# Editing a minibinder against the ferric uptake regulation protein

The target was the bacterial ferric uptake regulation protein.

Target sequence: MSNKRNTKQFQAIQSVFENAGRPLSIEEVELESLKILDSIGQRTIYRIVRRMQEEDEIVTVKVPGRADRYELSSRAAKHHHHFHCNECDRYFDIDGCPGGLDKLVPKGFVLTNHELVLSGICKSCK

Starting binder sequence: MSREEVYARLTPELYDRFHSLAYNIMKDLEAGADPRETLRKYAGRVKDPEDRRLFFYFVLYFFVDADEPADLELIAAAREALQ

Here is the predicted structure of the unmutated complex.
């Protein structure tokens, strides 16, 4: 019983991430998964997401002051940043990196990492 | 409270807080903690009684799955807490 049901749930969640093309919250994964599945709880989604993380299929996108998002490792492998839409609360991938960040670093300091989140209004909410 | 009423009461801030508590519940249960004690532990961090009651509904409607055998004890515990 659980083996066949767990396989369907796992495949559904994989499909949700593949089709989304952006970081998703657990709530967003649930909503999209229920278009495919009769039922699923967020605890089960968490278990599957953690399994996918352990298998390097998905990564966590940290969001200051908000619940984590998740996206495919293949998308995260590009050095890209995120856009937050203030209207719909969705996160989107931004390709590329602004130049000149090393120039902002104090003299004698070494830049080893950065993260960038832009905020505004997405195309659908404009 | 219906699922729709619970969802309407979940502000983004409150949802994020409940989400974090539910994640911690999941981690403790995976480590072998007792479902009833774990639910009590994390629900107890929600000091406002109305929010704590809403947290139990969040657990029942969004976190657990009645068709998942591993969730049944947690379901029972949350239902008892709402009695």
């Amino acid at each position: 019983m659980s083996n066949k049901r767990n396989t369907k749930q796992f495949q559904a969640i994989q499909s949700v991430f593949e089709n989304a093309g952006r970081p998703l919250s657990i709530e967003e994964v649930e909503l999209e998964s229920l278009k495919i599945l009769d039922s699923i709880g967020q605890r089960t989604i968490y278990r599957i997401v953690r399994r996918m993380q352990e298998e390097d299929e998905i990564v966590t996108v940290k969001v200051p002051g908000r619940a984590d998002r998740y996206e495919l490792s293949s998308r995260a492998a590009k050095h890209h940043h995120h856009f937050h839409c203030n209207e719909c609360d969705r996160y989107f991938d931004i390709d590329g990196c602004p130049g000149g960040l090393d120039k902002l670093v104090p003299k004698g300091f070494v830049l080893t990492n950065h993260e960038l989140v832009l905020s505004g209004i997405c195309k659908s909410c404009k | 409270m219906s699922r729709e009423e619970v969802y309407a009461r979940l502000t983004p801030e409150l949802y994020d807080r409940f989400h974090s508590l539910a994640y911690n519940i999941m981690k403790d249960l995976e480590a072998g903690a007792d479902p009833r004690e774990t639910l009590r532990k994390y629900a107890g961090r929600v000091k406002d009684p109305e929010d704590r009651r809403l947290f139990f509904y969040f657990v029942l409607y969004f976190f657990v799955d009645a068709d998942e055998p591993a969730d049944l004890e947690l379901i029972a515990a949350a239902r008892e807490a709402l009695q």

All structures and changes in binding described here were computed, not measured.

## Tyr7 to Asp, Phe58 to Tyr and Glu68 to Trp

These edits in the binder were predicted to give much better binding than the starting design, and were carried forward. The start had no reliable pose, whereas the variant settled with Tyr58 grazing target Gln42 and loop residue Trp68 grazing target Arg43 and Arg47. Asp7 made no lasting contact. Such light contacts did not explain the gain.

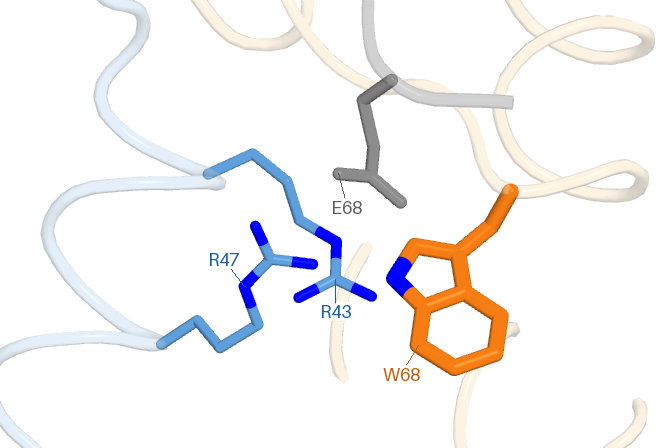
Glu68 to Trp near target Arg43 and Arg47, with the old binder laid onto the new pose; the old side chain is gray, the new one orange and target residues blue. Throughout, dashed lines are the polar contacts of just the one model drawn; the discussion ignores those that don't recur across predictions.

## Tyr58 to Phe and Trp68 to Asp

The prediction for this pair was much worse binding than the best design so far. Asp68 formed a salt bridge with target Arg47, and Phe58 still brushed target Gln42. However, the pose shifted: binder Phe62 left target Gln42, and binder Glu30 lost its salt bridge to target Arg43. Rearrangement may have cost more than the new contacts returned.

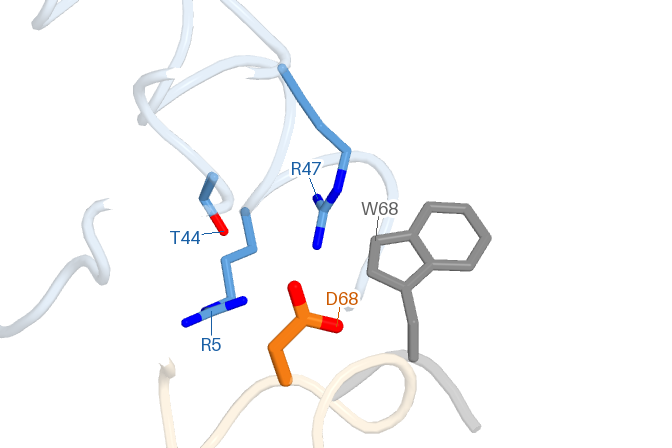
Trp68 to Asp with target Arg5, Thr44 and Arg47, the old binder laid onto the new pose.

## Glu30 to Asp and Asp71 to Glu

This variant's predicted affinity sank below the best design so far. In helix 2, the shorter Asp30 kept a salt bridge to target Arg50 but lost target Arg43. In helix 5, the longer Glu71 reached target Arg47 as well as Arg43. Further salt bridges appeared elsewhere, so the contacts did not readily explain the decline.

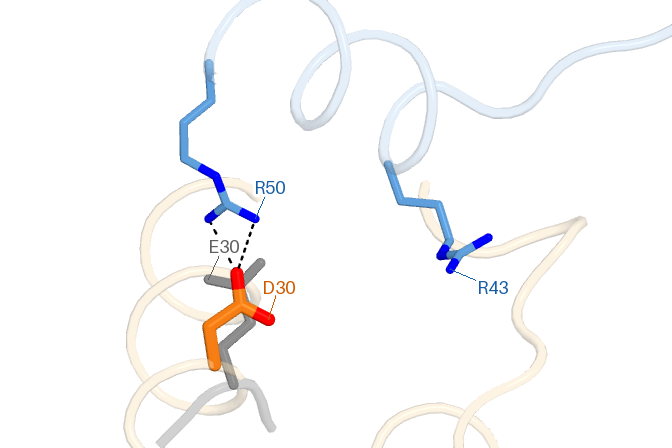
Glu30 to Asp with target Arg43 and Arg50.

## Met26 to Gln, Tyr61 to Asn and Phe63 to Ile

The variant showed much poorer predicted binding and no reliable pose. Met26 had packed against target Arg43 and Tyr46, Phe63 against Arg43, and Tyr61 had skimmed target Gly41 and Gln42. Polar or smaller replacements plausibly removed nonpolar surface that supported both the interface and the binder's fold.

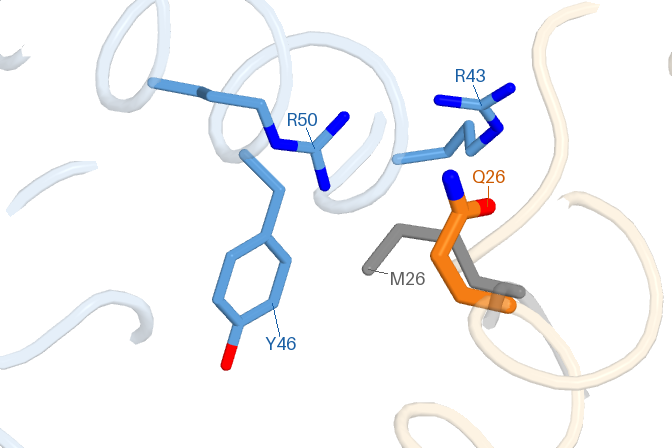
Met26 to Gln with target Arg43, Tyr46 and Arg50, the variant laid onto the earlier pose.

## Asp7 to Tyr and Asp71 to Glu

With these edits the binder was likely better than the best design so far, according to the prediction, and both were kept. Where Asp7 had made no steady contact, the restored Tyr7 in helix 1 packed against target Glu27 and Glu30 and hydrogen-bonded to target Glu30 and Gln42. A neutral ring probably suited that acidic patch better than another negative charge. Glu71 packed against target Arg43 and extended its salt bridging to Arg47.

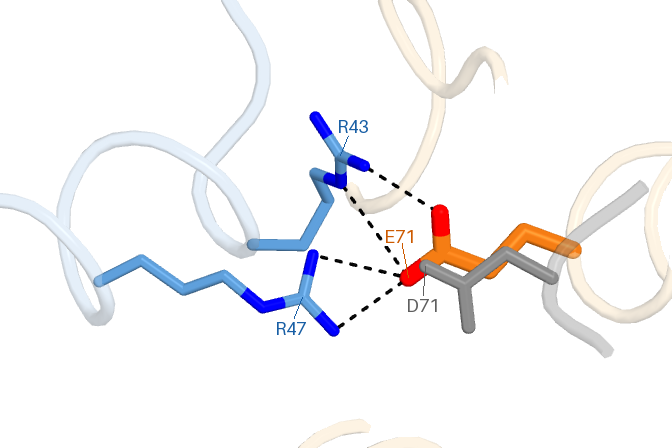
Asp71 to Glu with target Arg43 and Arg47.

## Asp16 to Glu and Trp68 to Glu

Here the computed verdict was better binding, and the variant became the best design so far. Trp68 had only brushed target Arg43, while the restored Glu68 formed salt bridges with Arg43 and Arg47. A long, flexible acid plausibly suited these arginines. In helix 2, position 16 traded a salt bridge with target Arg66 for a hydrogen bond to the backbone of target Ala67.

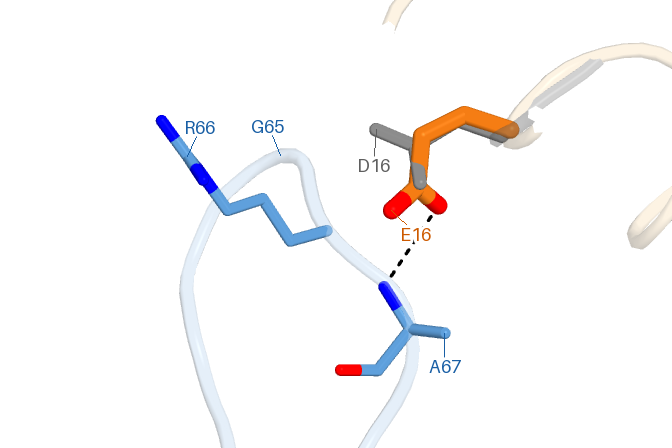
Asp16 to Glu with target Gly65, Arg66 and Ala67.

## Glu16 to Gln, Met26 to Glu and Glu71 to Asp

The variant's modelled affinity fell below the best design so far. Gln16 lost the hydrogen bond to target Ala67 and only grazed target Gly65. Glu26 stayed against target Arg43 and gained a salt bridge to Arg47, but left target Tyr46. Asp71 retained only its salt bridge to Arg43. The added charge apparently could not make up for lost packing and reach.

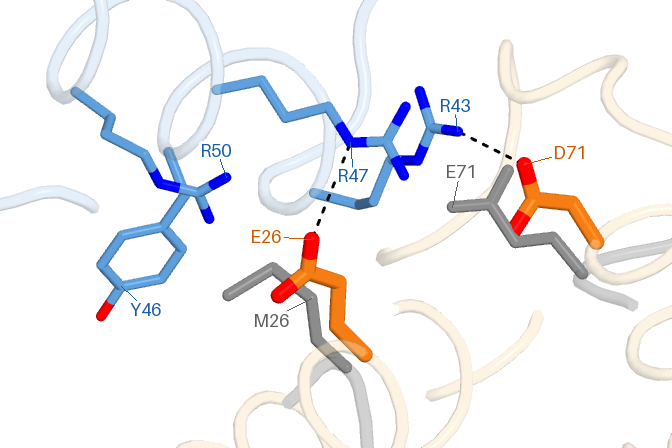
Met26 to Glu and Glu71 to Asp with target Arg43, Tyr46, Arg47 and Arg50.

## Met26 to Gly and Glu71 to Val

This variant showed far poorer binding in the prediction. Gly26 had no side chain to lay against target Arg43 and Tyr46, and glycine also tends to destabilize helices. Val71 merely grazed Arg43 and could form no salt bridges. Binder Glu30 also lost target Arg50, so both packing and charge pairing had thinned around the arginines.

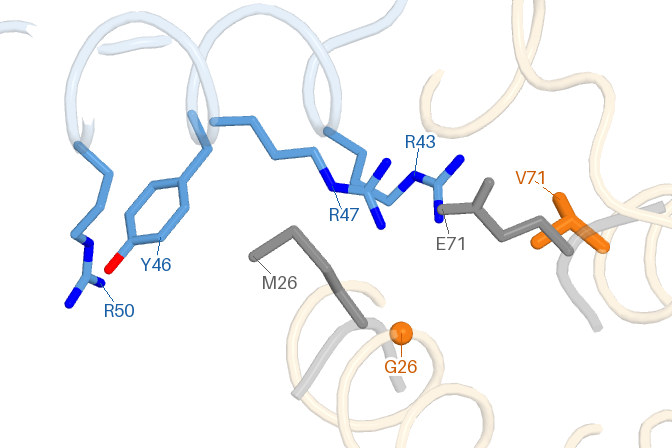
Glu71 to Val and Met26 to Gly with target Arg43, Tyr46, Arg47 and Arg50.

## Glu16 to Phe, Asp65 to Met and Asp67 to Glu

These edits were predicted to make a much poorer binder than the best design so far. Loop residue Asp65 had hydrogen-bonded to target Gln9, Thr44 and the Gly41 backbone while packing against target Ile40. Met65, lacking a carboxylate, only packed against target Ser39, a plausible source of the decline. Phe16 lost the hydrogen bond to target Ala67, and position 67 exchanged faint contacts with target Arg5 and Arg43 for one with Ser2.

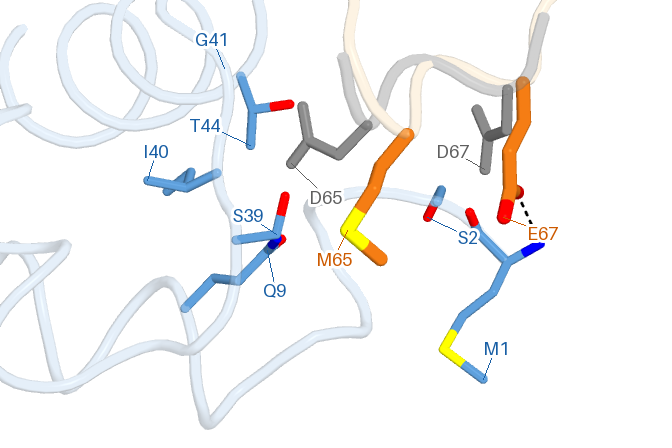
Asp65 to Met and Asp67 to Glu with target Met1, Ser2, Gln9, Ser39, Ile40, Gly41 and Thr44.

## His19 to Gln, Phe63 to Leu and Asp65 to Met

The computed result was much worse binding, with no dependable pose. His19 in helix 2 had packed against target Ile26 and Tyr46 and hydrogen-bonded to target Gln42 and Tyr46. Glutamine could offer hydrogen bonds but no ring. The variant also gave up the Phe63 ring against target Arg43 and the Asp65 network, so no single edit could be blamed.

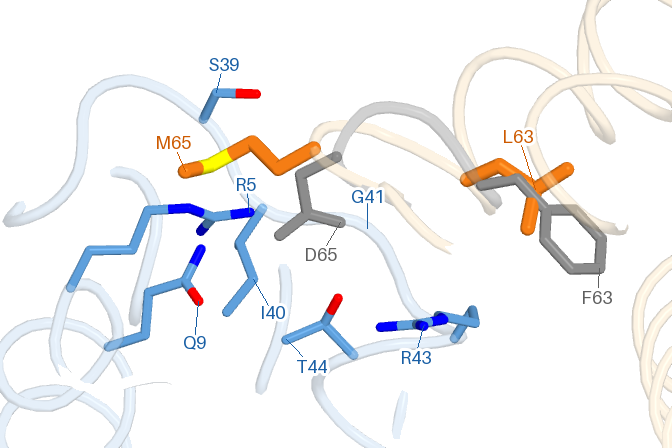
Asp65 to Met and Phe63 to Leu with target Arg5, Gln9, Ser39, Ile40, Gly41, Arg43 and Thr44, the variant laid onto the earlier pose.

## Tyr7 to Trp, Tyr23 to Phe and Asp67 to Tyr

This variant's expected affinity dropped below the best design so far. Trp7, bulkier and without a hydroxyl, lost the hydrogen bonds to target Glu30 and Gln42 and only skimmed target Glu27. Nearby binder Arg3 lost contacts too. Phe23 still packed against target Tyr46, and position 67 remained marginal, which pointed tentatively to position 7.

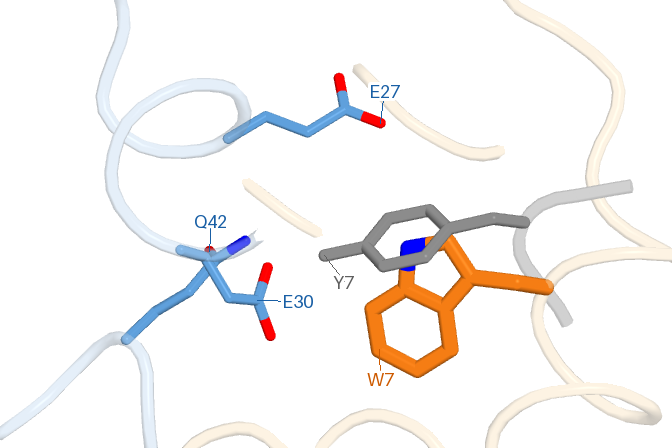
Tyr7 to Trp with target Glu27, Glu30 and Gln42.

## Arg3 to Gln, Tyr7 to His and Phe62 to Tyr

The variant showed poorer modelled binding. Arg3 had formed a salt bridge with target Glu30, packed against it and Leu34, and hydrogen-bonded to the target Ile40 backbone. Gln3 managed only a hydrogen bond to that glutamate, and the shorter His7 just grazed target Glu27. Tyr62 in helix 4 preserved the contacts of Phe62 with target Gln42, Arg43 and Tyr46, suggesting that the cost lay in helix 1.

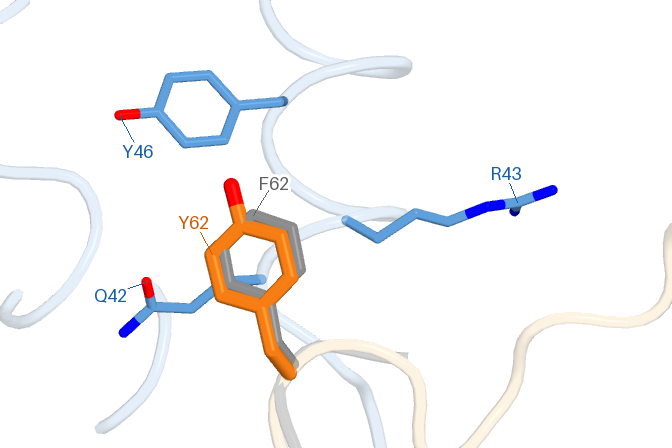
Phe62 to Tyr with target Gln42, Arg43 and Tyr46.

## Arg3 to Lys and Asp65 to Ala

With this pair, the predicted binder was much poorer than the best design so far. Lys3 kept the salt bridge to target Glu30 but lost the packing and backbone hydrogen bond, suggesting that arginine supplied more than charge. Ala65, small and nonpolar, made no lasting contact. The unedited Tyr7 also lost its hold on target Glu30 and Gln42.

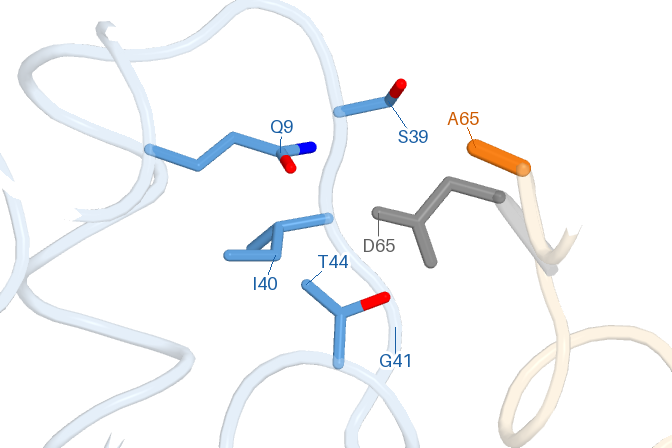
Asp65 to Ala with target Gln9, Ser39, Ile40, Gly41 and Thr44.

## Phe62 to His and Glu68 to Gly

The prediction for these edits was worse binding. His62 kept the backbone hydrogen bonds to target Gln42 and Arg43 and still packed against both and Tyr46. Gly68 lost the salt bridges to target Arg43 and Arg47 and may have loosened the loop. That was the more visible loss, although a smaller, more polar ring at 62 could have contributed.

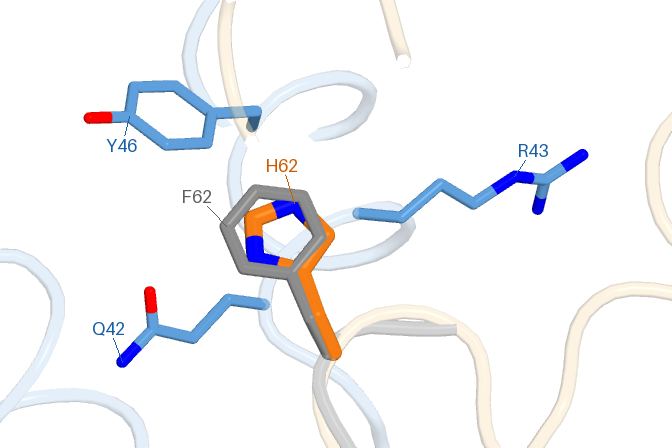
Phe62 to His with target Gln42, Arg43 and Tyr46.

## His19 to Tyr and Glu71 to Tyr

The variant's computed affinity fell short of the best design so far. Tyr19 packed against target Ile26 and Ala67 but lost the hydrogen bonds to target Gln42 and Tyr46. Tyr71 lay against target Arg43 without salt bridges, and binder Glu30 lost its own to target Arg47 and Arg50. Larger rings seemed a poor exchange for these polar contacts.

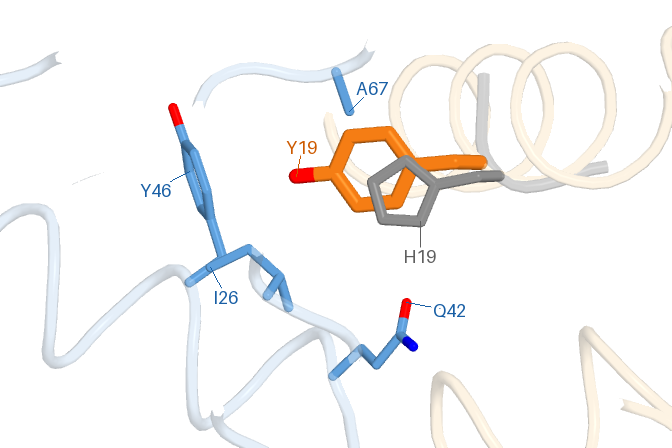
His19 to Tyr with target Ile26, Gln42, Tyr46 and Ala67.

## Glu30 to Arg and Phe63 to Trp

This variant showed weaker predicted binding. Binder Glu30 had paired with target Arg47 and Arg50, whereas Arg30 placed a positive charge beside Arg50, probably turning attraction into repulsion. Trp63 still packed against target Arg43, although binder Met26 no longer did.

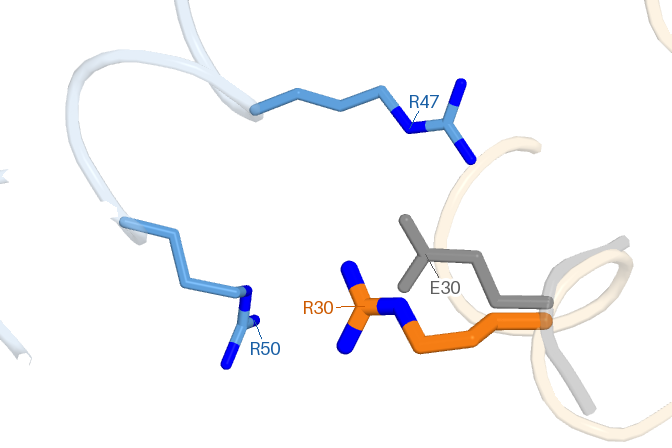
Glu30 to Arg with target Arg47 and Arg50.

## His19 to Tyr and Asp65 to His

These edits gave a much poorer binder than the best design so far, by prediction. Tyr19 packed only against target Gln42, and His65 replaced the aspartate's network with a hydrogen bond to target Ser39. Binder Arg3 and Tyr7 also lost contacts. The earlier Tyr19 variant had declined less, hinting that losing Asp65 was especially costly.

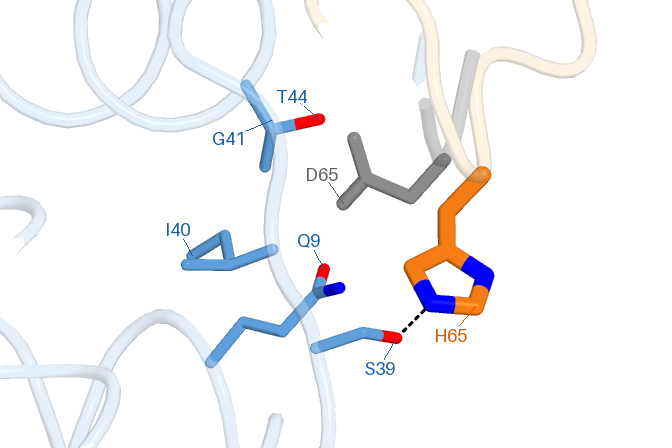
Asp65 to His with target Gln9, Ser39, Ile40, Gly41 and Thr44.

## Phe62 to Tyr, Val64 to Leu and Glu71 to Lys

The modelled outcome was far worse binding, and no reliable pose emerged. Tyr62 had preserved its contacts before, so the other edits were likelier causes. Lys71 put a positive charge where glutamate had paired with target Arg43 and Arg47. Leu64 enlarged a loop side chain that had fitted against target Ile40.

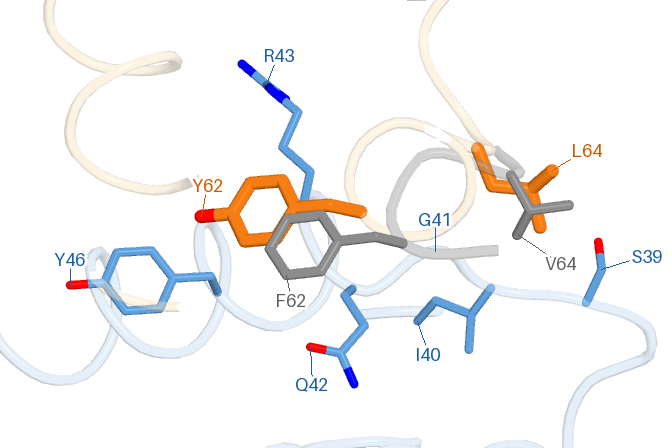
Phe62 to Tyr and Val64 to Leu with target Ser39, Ile40, Gly41, Gln42, Arg43 and Tyr46.

## Tyr7 to Lys, Phe62 to Pro and Val64 to Asn

The variant's predicted affinity sank far below the best design so far. Pro62 still packed against target Gln42 and Tyr46 but lost the backbone hydrogen bonds to Gln42 and Arg43, perhaps because proline constrains the chain and lacks an amide hydrogen. Polar Asn64 left target Ile40. Lys7 traded the tyrosine's contacts for a salt bridge to target Glu27, and the pose shifted.

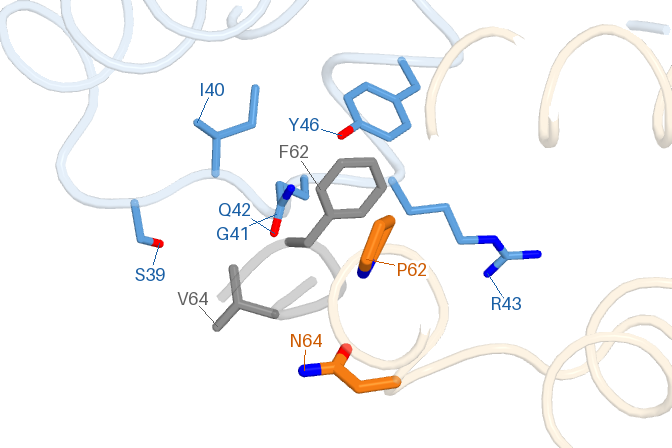
Phe62 to Pro and Val64 to Asn with target Ser39, Ile40, Gly41, Gln42, Arg43 and Tyr46.

## The final design

The best design overall came from the Asp16 to Glu and Trp68 to Glu variant. It had a confidently modelled interface and was predicted to bind far better than the start. Because Tyr7 and Glu68 had been restored, its net edits were Asp16 to Glu, Phe58 to Tyr and Asp71 to Glu.

Final binder sequence: MSREEVYARLTPELYERFHSLAYNIMKDLEAGADPRETLRKYAGRVKDPEDRRLFFYYVLYFFVDADEPAELELIAAAREALQ

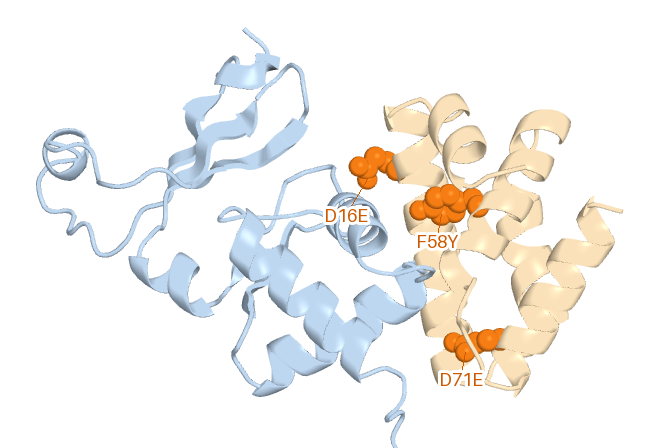
The final complex, with the target pale blue, the binder pale orange and side chains that differ from the start as orange spheres.

## What this target wants from a binder

Since edits always came in groups, each preference was an inference. The predictions favored glutamates at binder positions 30, 68 and 71, facing target Arg43, Arg47 and Arg50, alongside packing from Met26 and Phe63. They also favored Asp65, which hydrogen-bonded to target Gln9, Gly41 and Thr44; every variant lacking it was predicted to bind far worse.

Around target Gln42 and Tyr46, the favored residues were His19, Tyr58 and an aromatic ring at 62 with its backbone free to hydrogen-bond. Arg3 and Tyr7 suited the patch around target Glu30, Val64 suited target Ile40, and Glu16 reached the target Ala67 backbone.

The predictions disfavored positive charges facing the target's arginines, shortened or missing acids there, polar residues or glycine at 26, and proline at 62. An extra salt bridge did not help the variants that also gave up packing or hydrogen bonds.